Scientist: A tryptophan stands out at this site on the target, an EcoEI R protein C-terminal domain-containing protein from a Bacillota bacterium.

The target sequence is: MIHLAREDVLRGLERFRSIAKQDFLASNLTGNPDFWAAQAAARREQYDRLIEAIQESGVSGAVEQAIEWYNELPPLHEEPEFGKPDARGKKQALEVFFKAVGIDRRTIRDARDQKAARM

The starting 66-residue minibinder is: MSEKRREELLELEKELIAIIKALEKQAEELEKRGKDSSILIKVAEIAEKVVSNENKLEQVRIDLAQ

Modelled complex:
């Protein structure tokens, strides 16, 4: 996280959002348009929320918020593949963001898996 | 599904696999250059493209299984 340029992160998020928009627009060409539209829309929305969080609280504040959002997600490894497109999209977007800001996604995921195993 | 549609899906599967492999190689090459913010952002953008193509590949494989 040290050596992060706020403007670079914002531009990156805008590019990620654009990719998700293209996937939303292309979802009707798939064999499962409702699922992939919802999944892509969830990615777009998550990137918008991260942009807002950075504008309001800086990159550090957005990282704290993103970790909270990630920890609120259901444990998707126990779900049918097509059961929760919204949660799948949010998870994928947050994991891309963690990579952009240099957070080890595996460490965050391992902590969630350990918590789920104790319940 | 028709034979033509199945052949189209098989070709698309092949293309998506190749695209994902190329993207992963690009990310690996970028990661060798260091971990400053500009490199991290570019690697993350490649990761978003991998997610996009992996989602498409997953649906293609489901369609082929039907």
């Amino acid at each position: 996280m040290i050596h992060l340029a706020r403007e670079d992160v914002l531009r990156g998020l805008e590019r990620f959002r654009s990719i998700a928009k293209q996937d939303f627009l292309a979802s009707n060409l798939t064999g499962n348009p409702d699922f992939w539209a919802a999944q892509a829309a969830a990615r777009r929305e998550q990137y918008d929320r991260l942009i807002e969080a950075i504008q309001e609280s800086g990159v550090s504040g957005a990282v704290e918020q993103a970790i909270e959002w990630y920890n609120e997600l259901p444990p998707l490894h126990e779900e049918p593949e097509f059961g929760k497109p919204d949660a799948r999209g949010k998870k994928q977007a947050l994991e891309v963001f963690f990579k952009a800001v240099g957070i080890d996604r595996r460490t965050i995921r391992d902590a969630r898996d350990q918590k789920a195993a104790r319940m | 599904m028709s034979e033509k549609r199945r052949e189209e899906l098989l070709e698309l599967e092949k293309e998506l696999i190749a695209i994902i492999k190329a993207l992963e190689k690009q990310a690996e090459e970028l990661e060798k250059r260091g971990k400053d913010s500009s490199i991290l952002i570019k690697v993350a953008e490649i990761a978003e493209k991998v997610v996009s193509n992996e989602n498409k590949l997953e649906q293609v494989r489901i369609d082929l299984a039907q």

How do they meet?

Colleague: That tryptophan, W36, touches the binder's second helix, which also runs past the target's R88, R43, F16 and L4. All structures and outcomes here are computed estimates, and none has been measured. Each trial changes the best binder so far, the parent sequence.

Scientist: Imagine the binder with S37D, A44E and E45D. How does its affinity compare?

Colleague: Predicted affinity is far lower. In the parent sequence, S37 touches target L4, A44 sits against target F16, K99 and A100, and E45 pairs with target R15. No reliable pose emerges for the variant. Burying a charge at 44 may be costly, but the changes aren't separated.

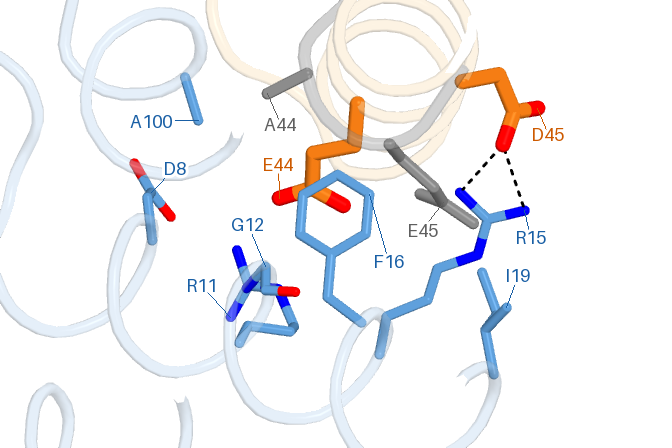
A44E and E45D near target R15, F16 and A100, with old side chains gray, new ones orange and target residues blue. Throughout, dashed lines are the polar contacts of just the one model drawn; the text counts only contacts that most of the models share.

Scientist: Should I expect S37V, V51S and N55Y to leave binding intact?

Colleague: No, expect it to weaken greatly. Binder V51 normally rests on target Q92, while N55 touches target W36 and hydrogen-bonds to R88. The variant can't be placed with confidence, so the responsible change is unclear.

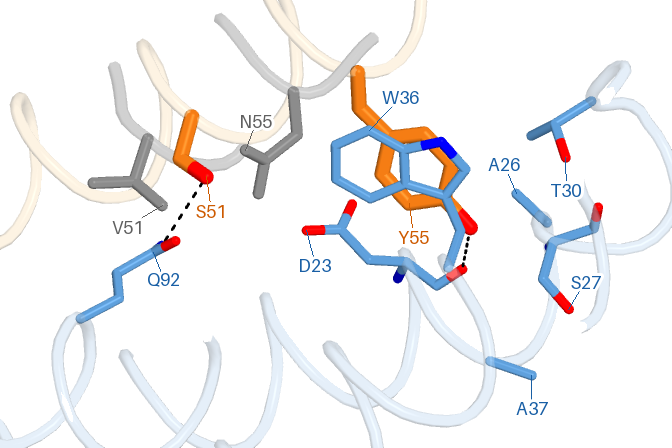
N55Y and V51S with target D23, W36 and Q92.

Scientist: What is the net effect of A44V, E45V and A47M?

Colleague: A large predicted loss, again without a dependable pose. Valine at 45 cannot keep the salt bridge to target R15, and both alanines against target K99 become bulkier. Crowding or valine's poor fit in helices could contribute.

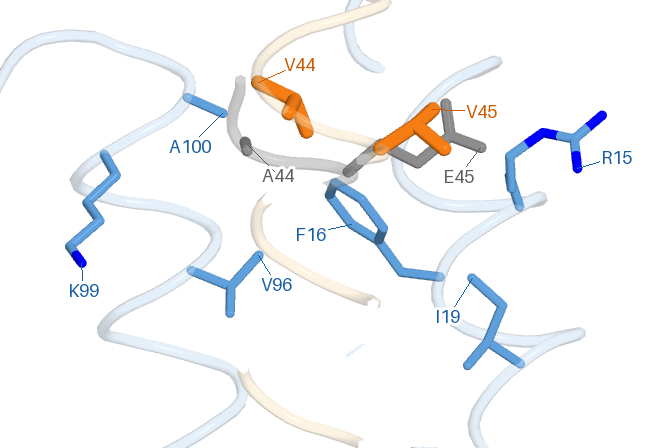
A44V and E45V with target R15, F16 and K99.

Scientist: Is A44G with V51T a gain, a loss or neutral?

Colleague: A predicted gain, and both join the parent sequence. Binder G44 only grazes target F16, V96 and A100, T51 keeps the contact with target Q92, and L40 now reaches target G102. Losing a methyl may let the helix settle closer, or threonine may better suit its polar neighbor.

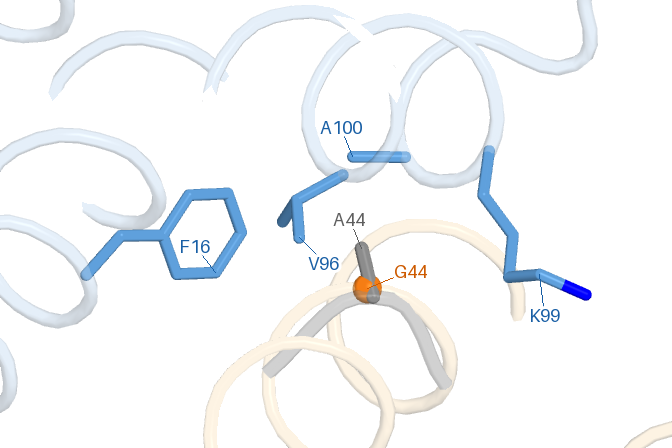
A44G with target F16, V96, K99 and A100.

Scientist: Suppose the only difference is G44F. How does affinity compare?

Colleague: It is predicted to be far lower, and no credible pose remains. Glycine already brushes the target near F16 and A100, so a phenyl ring probably has no room, however hydrophobic the surroundings.

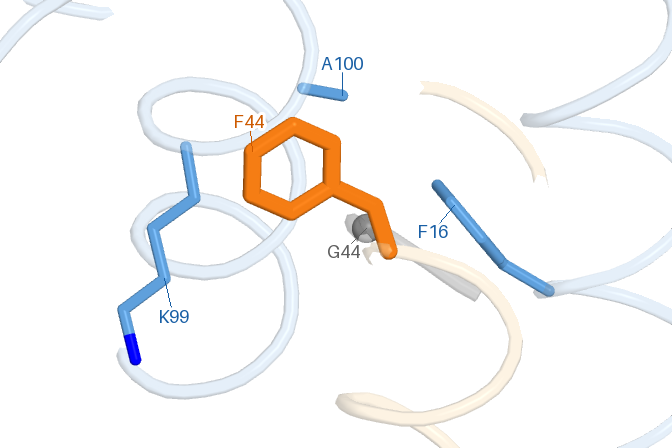
G44F with target F16, K99 and A100.

Scientist: Does Q59A leave binding intact or alter it?

Colleague: It improves predicted binding and is carried forward. Alanine gives up glutamine's hydrogen bond to target W36 but still lies against the ring, now joined by binder E58. Binder N55 trades its hydrogen bond with target R88 for one with Q39, binder R5 bonds to the backbone of target L29, and binder K49 leaves target I19. A smaller side chain may let the helix reseat around the tryptophan.

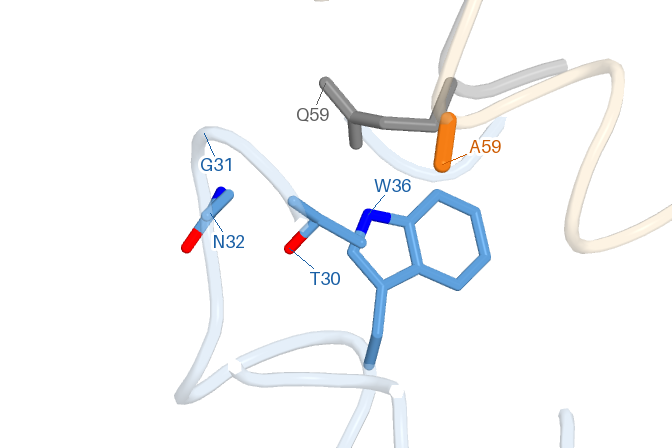
Q59A with target T30, G31, N32 and W36.

Scientist: What do L40Q and I41T do on balance?

Colleague: They cause a large predicted loss. Binder L40 lies on target G102, and I41 on target L4, V9 and A100, whereas their polar replacements merely skim the surface. Binder E58 also loses its salt bridge to target R88. This patch seems to need nonpolar partners.

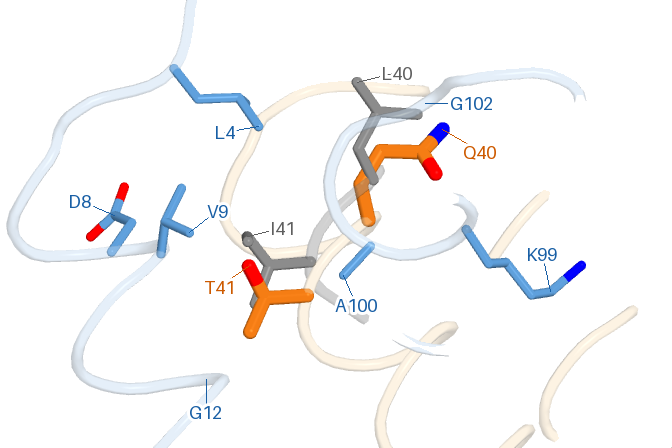
I41T and L40Q with target L4, V9, A100 and G102.

Scientist: How would you label N55L: gain, loss or neutral?

Colleague: A large predicted loss, with no trustworthy pose. Binder N55 touches target W36 while hydrogen-bonding to target Q39 and Q92. Leucine is similar in size but cannot make those bonds, which suggests the amide matters.

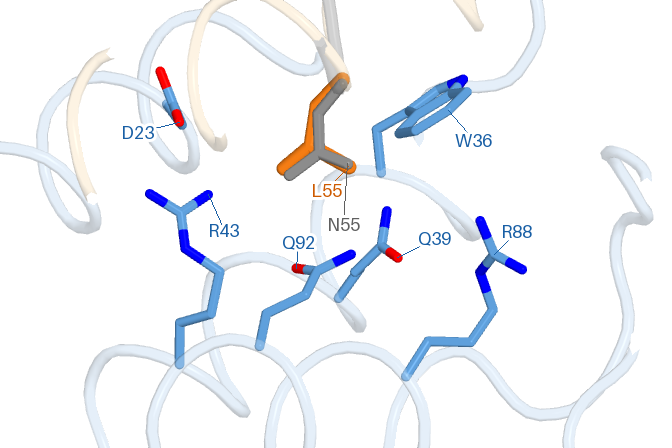
N55L with target W36, Q39 and Q92.

Scientist: Picture a version with L40V and E58M. Where does its affinity fall?

Colleague: Far lower, by prediction. Binder V40 finds target I2, A100 and V101, but neighboring I41 loses target V9 and A100. Binder M58 keeps target W36 while giving up P80 and the R88 salt bridge. Either the lost charge or the disturbed packing could be responsible.

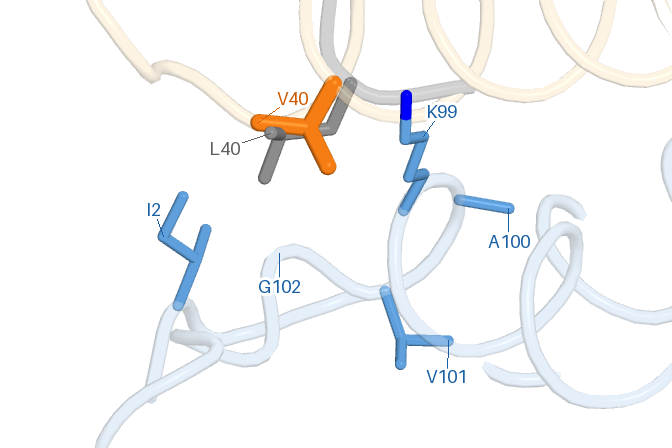
L40V with target I2, A100, V101 and G102.

Scientist: Should I expect E48S to affect binding?

Colleague: Expect it to stay about the same, so the parent sequence stands. Binder E48 has a salt bridge to target R43, a hydrogen bond to Y47, and packing that includes F16, I19 and V96. Serine retains only F16 and V96. The contacts don't explain why that costs so little.

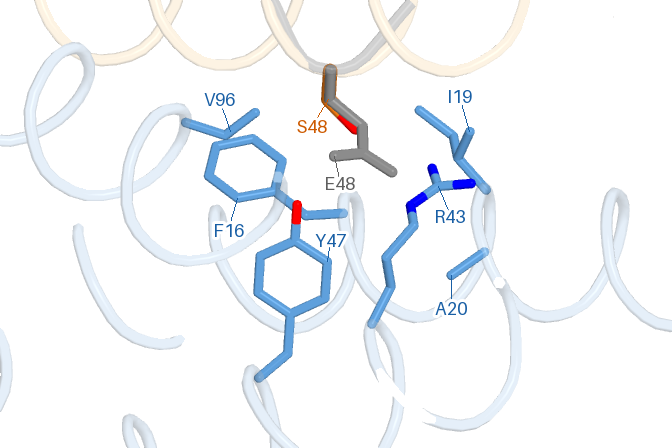
E48S with target F16, R43, Y47 and V96.

Scientist: What is the net result of E48R with D63L?

Colleague: A large predicted loss, with the pose unresolved. Arginine would bring a positive charge near target R43, and leucine cannot keep binder D63's side-chain hydrogen bond to the backbone of target G31. This trial can't tell those explanations apart.

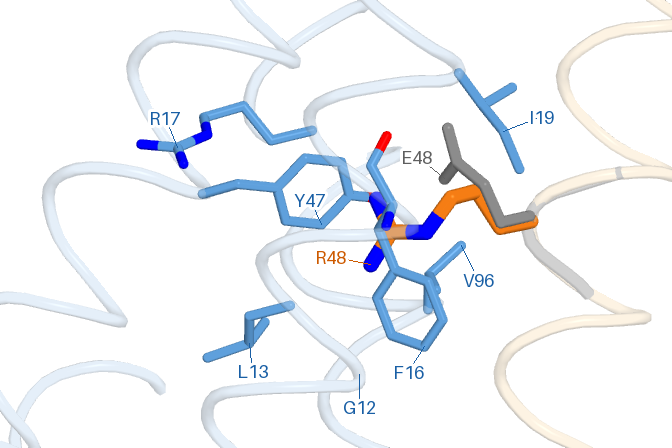
E48R, laid onto the parent sequence's pose, with target F16, I19 and Y47.

Scientist: Gain, loss or neutral for T51Q plus A59S?

Colleague: A large predicted loss. The new residues still touch target Q92 and W36, respectively, but the hydrogen bonds to target L29 and Q39 disappear, and binder E48 approaches the like-charged target D23. The larger side chains may shift the helix.

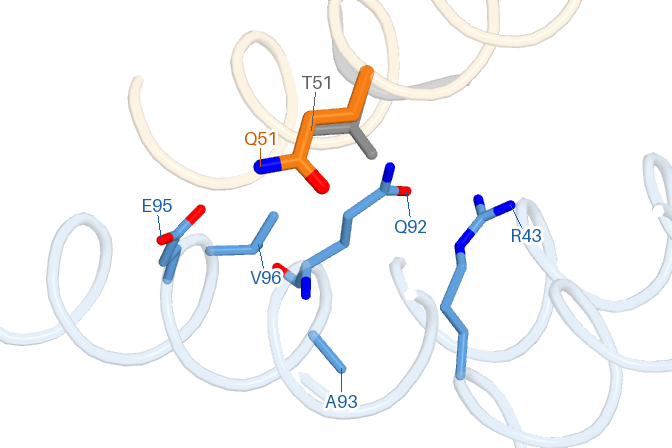
T51Q with target R43, Q92 and V96.

Scientist: Imagine E48V, S52I and N55R together. How does affinity compare?

Colleague: Predicted affinity is far lower, and the placement is uncertain. Valine and isoleucine cannot keep the polar links to target R43, Y47 and D23, and arginine may be too long for position 55. Since serine is tolerated at 48, losing that salt bridge alone seems an unlikely cause.

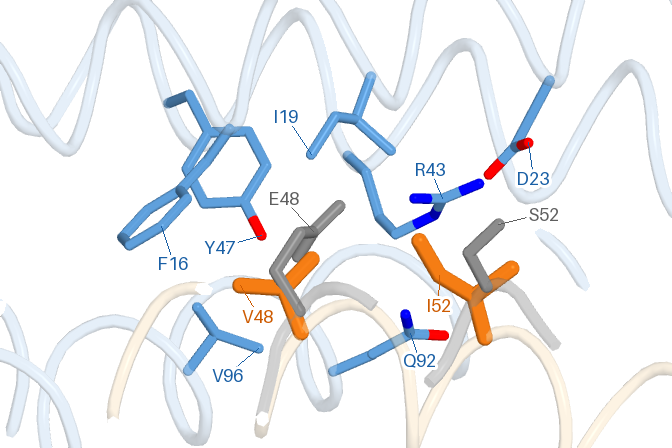
E48V and S52I with target D23, R43 and Y47.

Scientist: Would N55Y alone leave binding intact?

Colleague: No, predicted binding is much worse, without a convincing pose. A ring beside target W36 apparently cannot replace the small amide that bonds to target Q39 and Q92, which agrees with the leucine result.

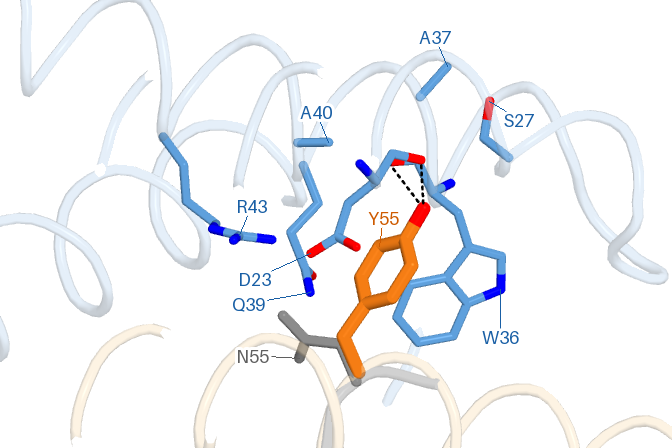
N55Y with target W36, Q39 and R43.

Scientist: What is the net effect of E24K, I41L and E45Y?

Colleague: A predicted gain, and all three enter the parent sequence. Binder L41 keeps target L4 and V9 and exchanges A100 for D8. Binder Y45 gives up the salt bridge but lies across target R15, F16 and now I19, a surface that plausibly suits a broad ring. Position 24, in the binder's first helix, has no stable target contact before or after. No single change can take the credit.

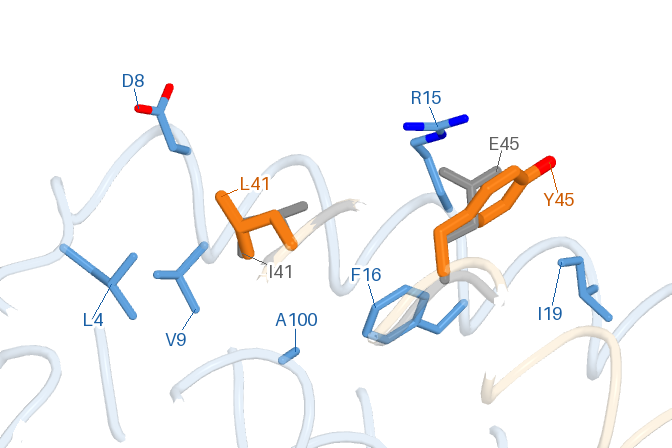
I41L and E45Y with target L4, V9, R15, F16 and I19.

Scientist: Would you call E15K a gain, a loss or neutral?

Colleague: Neutral in the predictions, and it isn't kept. Neither side chain at this first-helix position makes lasting contact with the target, which probably explains why reversing the charge matters little.

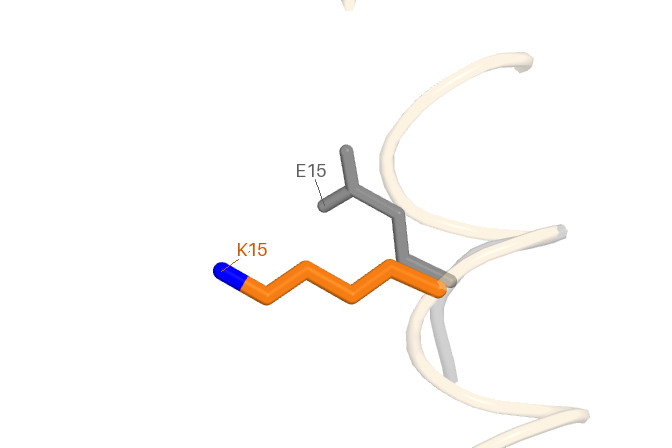
E15K, with no target residue close enough to draw.

Scientist: Which design comes out best overall?

Colleague: The one carrying E24K, I41L, A44G, E45Y, V51T and Q59A. It has a confidently modelled interface and is predicted to bind far better than the start.

Its sequence is: MSEKRREELLELEKELIAIIKALKKQAEELEKRGKDSSILLKVGYIAEKVTSNENKLEAVRIDLAQ

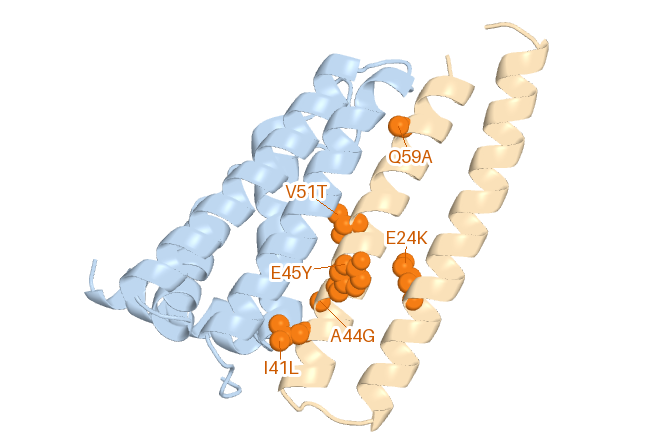
The whole final complex, with the target pale blue, the binder pale orange and side chains that differ from the start as orange spheres.

Scientist: So what does this target want from a binder?

Colleague: The predictions favor a closely seated helix, though several preferences come from grouped changes. At one end, they favor leucines at binder 40 and 41 against target G102, L4 and V9, glycine at 44, and tyrosine at 45 over target R15, F16 and I19. In the middle, they favor compact polar residues: T51 on target Q92, S52 bonding to target D23, and especially N55 bonding to target Q39 and Q92. Further along, they favor alanine at 59 against target W36 and glutamate at 58 paired with target R88. Binder 48 accepts glutamate or serine.

They argue most directly against bulk at binder 44 and against leucine or tyrosine at 55. With less certainty, they also discourage polar residues at 40 and 41, a positive charge at 48, a longer side chain at 51, and removing the charge at 58.